Engineer: The target is the bleomycin resistance protein from Deinococcus.

Target sequence: MTTDNLSHVPVTEWAPLVPELTVSDLARSLDIYTRLFGFTLNYTRPGFAYLSLGRVQWMLEQAQADGGWQTGPLERPFGRGINFQMVVPDLDALHDRLVDAGYRLFRPLSSETYMEGDTPHTQRQVLVQDPDGYLLRFTD

Starting nanobody, numbered sequentially along the chain: EVQLVESGGGLVQAGGSLRLSCVASGITLKNNLMAWYRQPPGNERDWVATIVQDSLYYADSVKGRFTVSRDNAKNTLYLQMNSLEPEDTATYYCWDNKNRIWGQGTLVTVSS

Computed backbone of the complex, before any changes:
């Protein structure tokens, strides 16, 4: 897998942080991320997909036998010890697509309140695991 | 042996159409993530279109003009190219992600 042609793709501005997730089956992940999670496929290379959803930019890379950039062996659920919080354009539409498809939710749509000093903040969220178990936290 | 063979390239006038084929042997294409890429002369290989299961995806530069499709009975991936422009001149390659295999390519030349 190579990223040596990224300067030729029609992405006008890279986000300051773009996670790249190693996935066991790019075909399945691409289907779920685009059809259910609502990502747009911006471009692909062999074994690799660049996606976006609103201001979120995301990369998926097919696991390779030589390990690629893996820091150690991968076992499901992938991404243990992390969740990815992302603000999405239409949380209700995303939630409804997941429910209509019967997609398992890690946490149902809910409101969470947390404090910043003495100031309360309320944030709606829905959590899912992707096909490899990466924990995604969609918010608005 | 897994093999992909592209065909259907050639010389065509701007505004014209071509249909590319990618015939697979040694594998079944059904449900595979497959893609068309193209390499313009003197340039890097660019994504054109992807099919996975029943979903179709296109690069912005070809959207509305190109259609990717798959015929499971013939074990063949197609790229229908309409309203061709000189910028579409390139060698077109078929890619099967499951087996990580390229075809040999088929040259498309679009004259102005």
């Amino acid at each position: 897998m190579t990223t040596d042609n990224l300067s030729h793709v029609p992405v006008t501005e890279w986000a300051p942080l773009v996670p790249e997730l190693t996935v066991s089956d790019l075909a399945r992940s691409l289907d779920i991320y685009t059809r259910l999670f609502g990502f747009t496929l911006n471009y692909t290379r062999p074994g690799f997909a660049y996606l976006s959803l609103g201001r979120v930019q995301w990369m998926l890379e097919q696991a390779q036998a030589d390990g690629g950039w893996q820091t150690g062996p991968l076992e499901r659920p992938f991404g243990r010890g992390i969740n990815f919080q992302m603000v999405v354009p239409d949380l209700d539409a995303l939630h409804d697509r997941l429910v209509d498809a019967g997609y398992r939710l890690f946490r149902p749509l809910s409101s969470e309140t947390y404090m910043e000093g003495d100031t309360p903040h309320t944030q709606r969220q829905v959590l899912v695991q992707d096909p490899d178990g990466y924990l995604l936290r969609f918010t608005d | 042996e897994v093999q992909l063979v592209e065909s259907g390239g050639g010389l065509v006038q701007a505004g014209g159409s071509l249909r590319l084929s990618c015939v697979a042997s040694g594998i079944t294409l059904k449900n595979n993530l497959m893609a068309w890429y193209r390499q313009p002369p003197g340039n890097e290989r660019d994504w054109v279109a992807t099919i996975v299961q029943d979903s179709l995806y296109y690069a912005d530069s070809v959207k509305g003009r190109f259609t990717v499709s798959r015929d499971n009975a013939k074990n063949t991936l197609y790229l229908q190219m309409n309203s061709l422009e000189p910028e579409d001149t390139a060698t077109y390659y078929c890619w099967d992600n499951k087996n990580r295999i390229w075809g040999q390519g088929t040259l498309v030349t679009v004259s102005s």

Analyst: All structures and binding outcomes here come from predictions of the complex, not from measurements.

Engineer: What does T50N in the nanobody's CDR2 do?

Analyst: T50N is computed to be strongly unfavorable. Binder T50 only grazes target T44, yet with asparagine there the nanobody cannot be placed reliably on the target. So slight a contact does not explain the loss. The starting design remains the parent sequence.

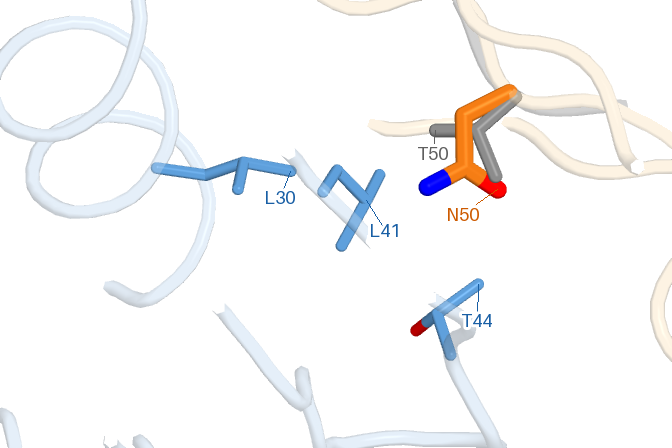
T50N laid onto the parent pose, with the old side chain gray, the new one orange and target L30, L41 and T44 blue. These views use one predicted model apiece and draw its polar contacts as dashes; the description keeps to bonds found in a majority of the models.

Engineer: What about W95F/N97S/R100Y in CDR3?

Analyst: Together they are computed to be highly unfavorable. In the parent sequence, W95 rests on target P46, while N97 and R100 hydrogen-bond to the target backbone at G47 and A63, respectively. The new design has no dependable binding mode. A smaller ring and altered polar groups could each disturb these contacts, so no single mutation takes the blame.

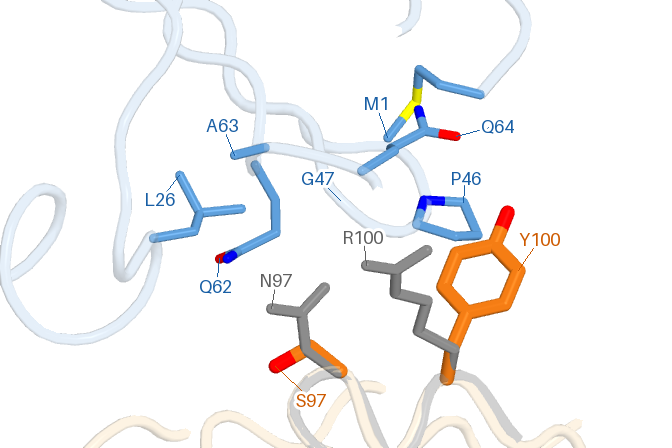
R100Y and N97S laid onto the parent pose, near target P46, G47 and A63.

Engineer: And W95L alone?

Analyst: It is computed to be unfavorable. Leucine still meets target P46, but binder Y37 loses its packing against target T44, R45 and P46. Binder Q53 gains contact with target D31, and binder N97 adds hydrogen bonds to the target backbone at R45 and G47, without making up the difference. The broad tryptophan ring may help keep Y37 seated.

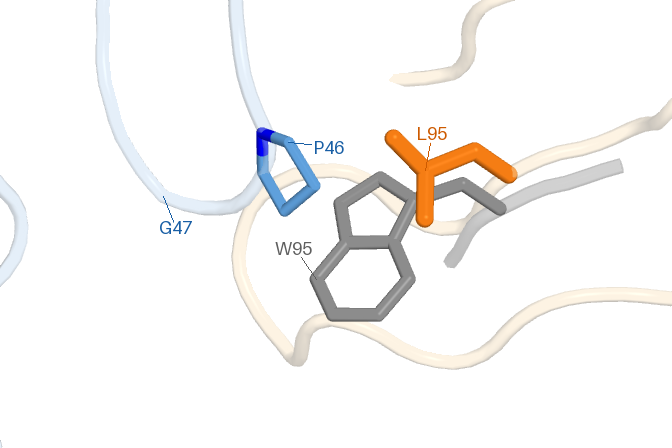
W95L beside target P46 and G47.

Engineer: How does M34N/V52F/Q53K fare?

Analyst: This design is computed to be markedly unfavorable. Binder position 52 leaves target A27 for L41, position 53 gives up its faint contact with target D31, and position 34 has no stable target partner before or after. The nanobody shifts, pulling its L33 off target L26 and A27 and its Y37 off target T44. The bulkier phenylalanine might drive that move, but it is not isolated here.

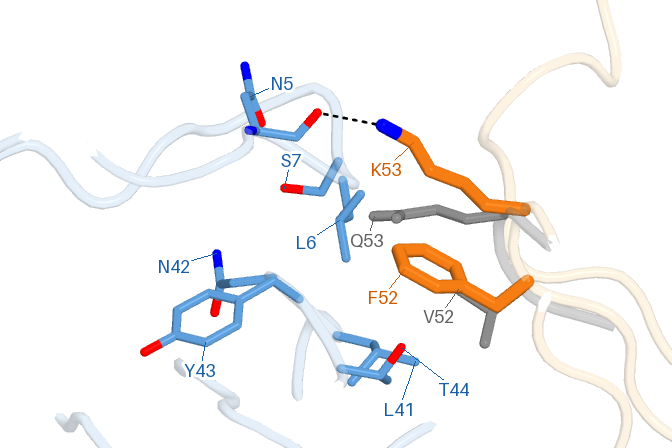
V52F and Q53K, with the old binder laid onto the new pose, near target L41, N42, Y43 and T44.

Engineer: What happens with Y57H in CDR2?

Analyst: The effect is computed to be strongly unfavorable. Binder Y57 lies against target T34 and L41 and hydrogen-bonds to T34. With histidine, no trustworthy complex emerges. Its shorter, more polar side chain probably covers this partly hydrophobic patch less well.

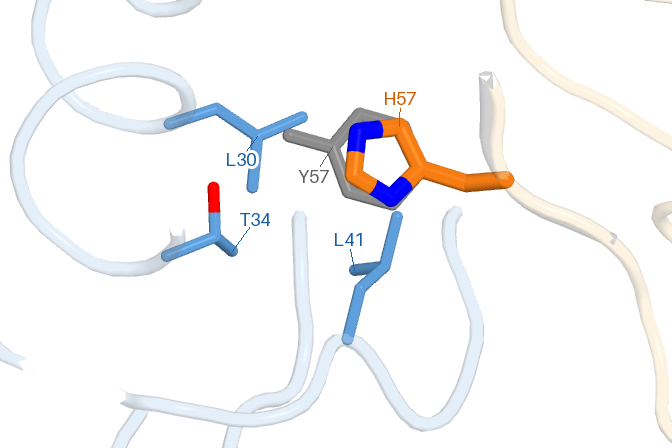
Y57H laid onto the parent pose, with target L30, T34 and L41.

Engineer: And the combination L33I/Y57F/W95L?

Analyst: That is computed to be very unfavorable. Each new side chain keeps its predecessor's packing partners, but F57 lacks the hydroxyl that bonded to target T34, and the nanobody moves. As with W95L alone, binder Y37 comes away from target T44 through P46 while binder N97 gains hydrogen bonds to the target backbone. Binder V52 also picks up target L30. The resemblance suggests that W95L contributes to the loss.

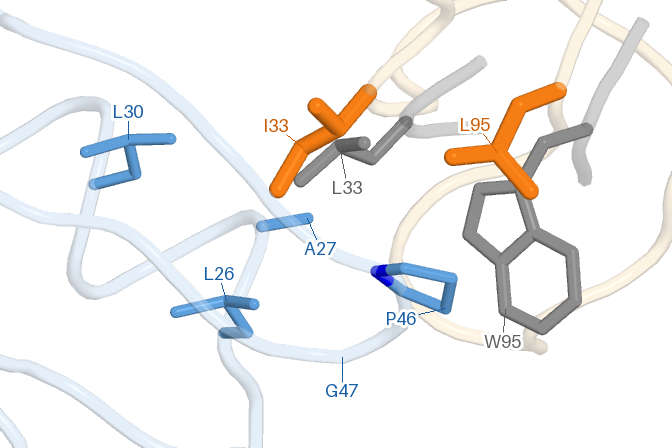
L33I and W95L with target L26, A27, L30, P46 and G47.

Engineer: What does L33S do in CDR1?

Analyst: Serine there is computed to be highly unfavorable. Binder L33 sits against L26, A27 and L30 on a target helix, and without it the nanobody's placement becomes uncertain. A small polar side chain is probably a poor match for that nonpolar surface.

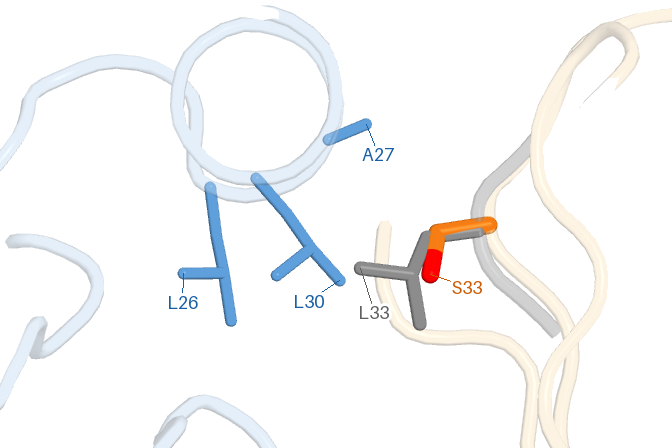
L33S laid onto the parent pose, facing target L26, A27 and L30.

Engineer: And L33M?

Analyst: L33M is computed to be favorable, and this design becomes the parent sequence. Methionine touches the same target residues, L26, A27 and L30, so the contacts alone do not explain the gain. Its flexible, unbranched hydrophobic chain may fit the helix more closely.

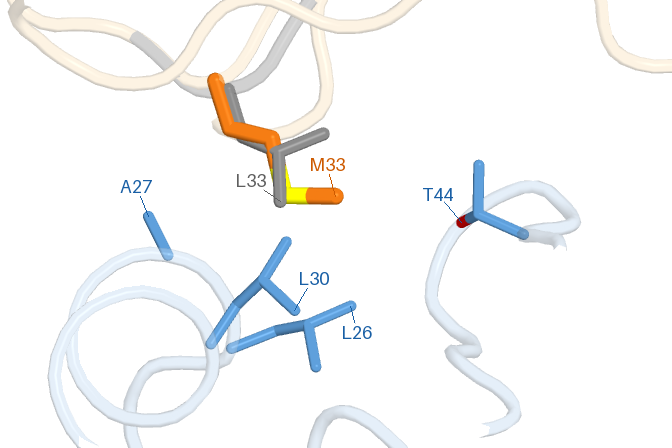
L33M with target L26, A27, L30 and T44.

Engineer: With M33 in place, what does Y57F do?

Analyst: It is computed to be strongly unfavorable. The ring still meets target T34 and L41, but the hydrogen bond to T34 is gone. The nanobody shifts, its W47 loses target N42, and its N97 loses the bond to the backbone of target G47. In this parent sequence, the hydroxyl seems to help set the orientation.

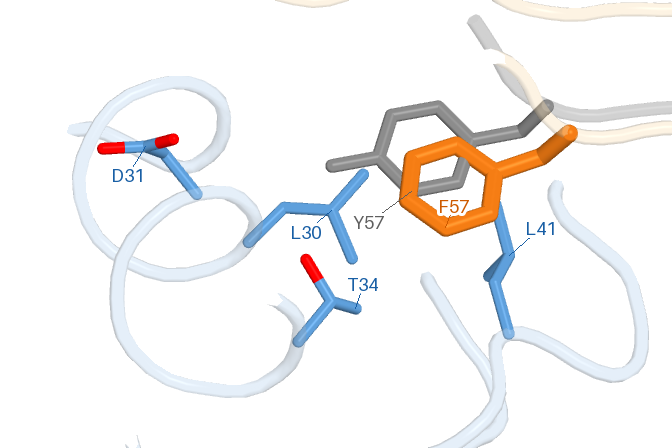
Y57F among target L30, D31, T34 and L41.

Engineer: How about Q53H in CDR2?

Analyst: Q53H is computed to be roughly neutral, so the parent sequence keeps glutamine. Q53 only brushes target D31, and histidine finds no lasting partner, so apparently little is lost or gained.

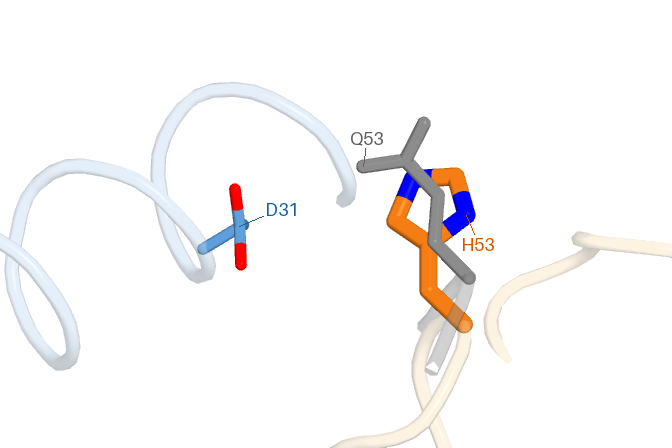
Q53H near target D31.

Engineer: And S55F, in the same loop?

Analyst: That mutation is computed to be very unfavorable. Serine lightly touches target D31, whereas phenylalanine leans on target R35 and the binding orientation changes. Making room for the ring may cost more than its new contact returns.

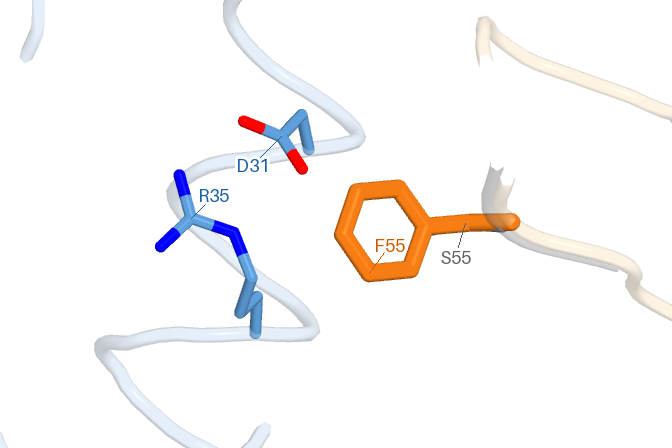
S55F with target D31 and R35.

Engineer: What comes of R100I in CDR3?

Analyst: Isoleucine is computed to be markedly unfavorable. In this parent sequence R100 merely skims target Q62 and Q64, yet replacing it leaves the complex poorly defined. Those contacts do not account for the effect, though arginine's charge or reach could matter.

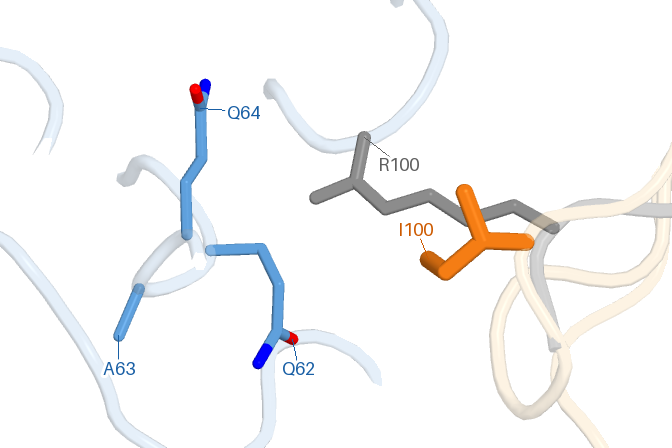
R100I near target Q62, A63 and Q64.

Engineer: What about M33S/Q53K/W95I?

Analyst: The set is computed to be highly unfavorable, with no reliable placement on the target. It replaces the methionine against target L26, A27 and L30, the tryptophan on target P46 and the glutamine near target D31. The earlier L33S and W95L designs suggest that lost hydrophobic bulk matters, but the effects cannot be separated here.

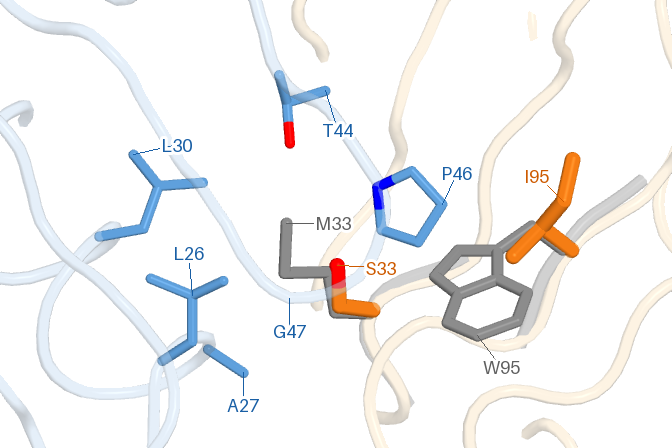
M33S and W95I laid onto the parent pose, with target L26, A27, L30 and P46.

Engineer: How does Q53Y fare?

Analyst: Tyrosine is computed to be favorable, and Y53 joins M33 in the parent sequence. Where glutamine hardly reaches target D31, the ring lies against both R28 and D31 of the target. It probably spans more of the helix surface than glutamine or the smaller histidine can.

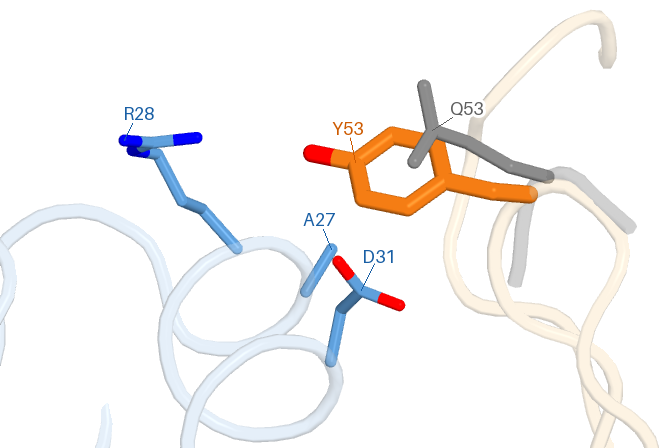
Q53Y beside target A27, R28 and D31.

Engineer: What does M33P do to that parent sequence?

Analyst: M33P is computed to be strongly unfavorable. Methionine here contacts target L26, A27, L30 and T44, and with proline the prediction settles on no convincing arrangement. Proline's short reach and constrained backbone may not suit the way this parent sequence docks.

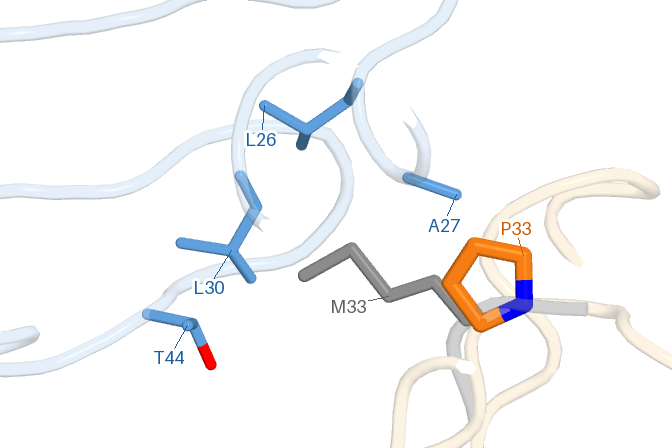
M33P laid onto the parent pose, with target L26, A27, L30 and T44.

Engineer: And M33P/Y57F/N97E?

Analyst: This combination is computed to be favorable and becomes the parent sequence. The nanobody repositions. Its P33 keeps target A27 and L30, while its E97 reaches target L26 and A27 and retains the hydrogen bond that N97 made to the backbone of target G47. Binder F57 gives up target L30 and the hydrogen bond to T34, and rests on target T34, T40 and L41.

Elsewhere, binder K98 forms a salt bridge with target D25, binder T50 meets target L41, and binder Y53 meets target R35. Binder Y37 and W47 lose hydrogen bonds to target T44, and binder V52 leaves target A27. M33P and Y57F are each unfavorable singly in earlier designs, so context evidently matters. E97 may cover surface that proline vacates, but N97E never appears alone, and the gain belongs to the combination.

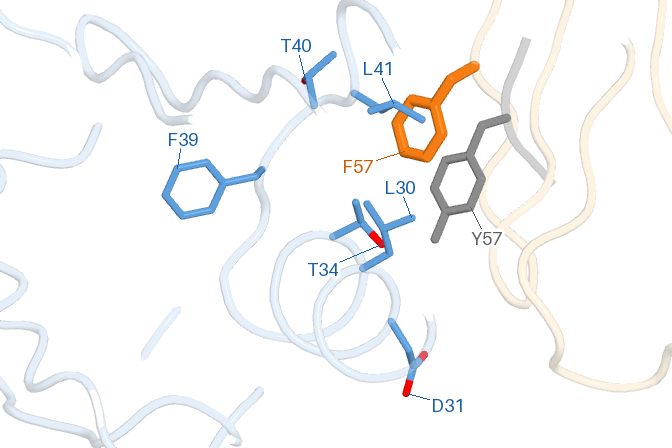
Y57F with target L30, T34, T40 and L41.

Engineer: What happens with T50S/Y53T/F57L?

Analyst: These CDR2 mutations are computed to be very unfavorable and are not kept. Binder S50 only grazes target L41 and T44, where threonine sat against L41. Binder L57 keeps target L41 but loses T34 and T40. Binder T53 retains target R35 and adds a hydrogen bond to target D31. Thinner packing probably outweighs that bond, though no mutation is isolated.

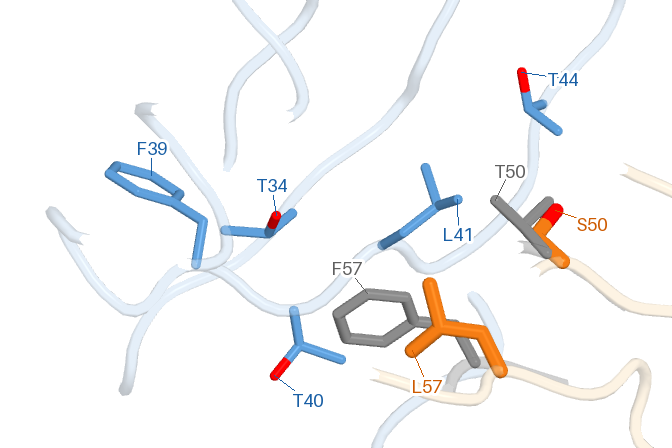
F57L and T50S with target T34, T40, L41 and T44.

Engineer: Which design comes out best overall?

Analyst: The one carrying L33P/Q53Y/Y57F/N97E relative to the start. It is computed to be far more favorable than the starting nanobody, and its interface is predicted with confidence.

Its sequence: EVQLVESGGGLVQAGGSLRLSCVASGITLKNNPMAWYRQPPGNERDWVATIVYDSLFYADSVKGRFTVSRDNAKNTLYLQMNSLEPEDTATYYCWDEKNRIWGQGTLVTVSS

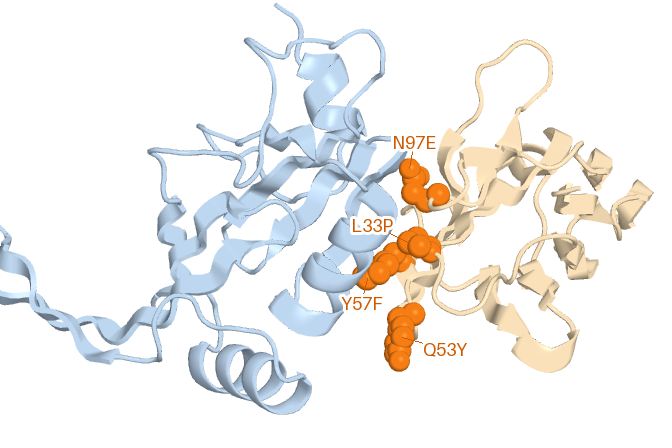
The whole final complex, with the target pale blue, the binder pale orange and side chains that differ from the start as orange spheres.

Engineer: So what does this target want from a binder?

Analyst: The predictions favor covering both the target helix from L26 to R35 and the strand and loop from T40 to G47. On the strand and loop they favor large aromatics: binder W47 along target L41 to T44, and binder Y37, W95 and W102 around target P46.

On the helix, they favor a nonpolar residue at binder position 33 and tyrosine at 53, with a six-membered aromatic ring at 57 bridging target T34 and L41. With binder N97, the preferred pair is M33 and Y57. P33 and F57 are favored only together with E97, in an arrangement that keeps the bond to the backbone of target G47 and pairs binder K98 with target D25.

In the binder, the predictions argue against serine at 33, asparagine at 50, phenylalanine at 55, histidine at 57, a smaller side chain at 95, isoleucine at 100, and shrinking several CDR2 side chains at once.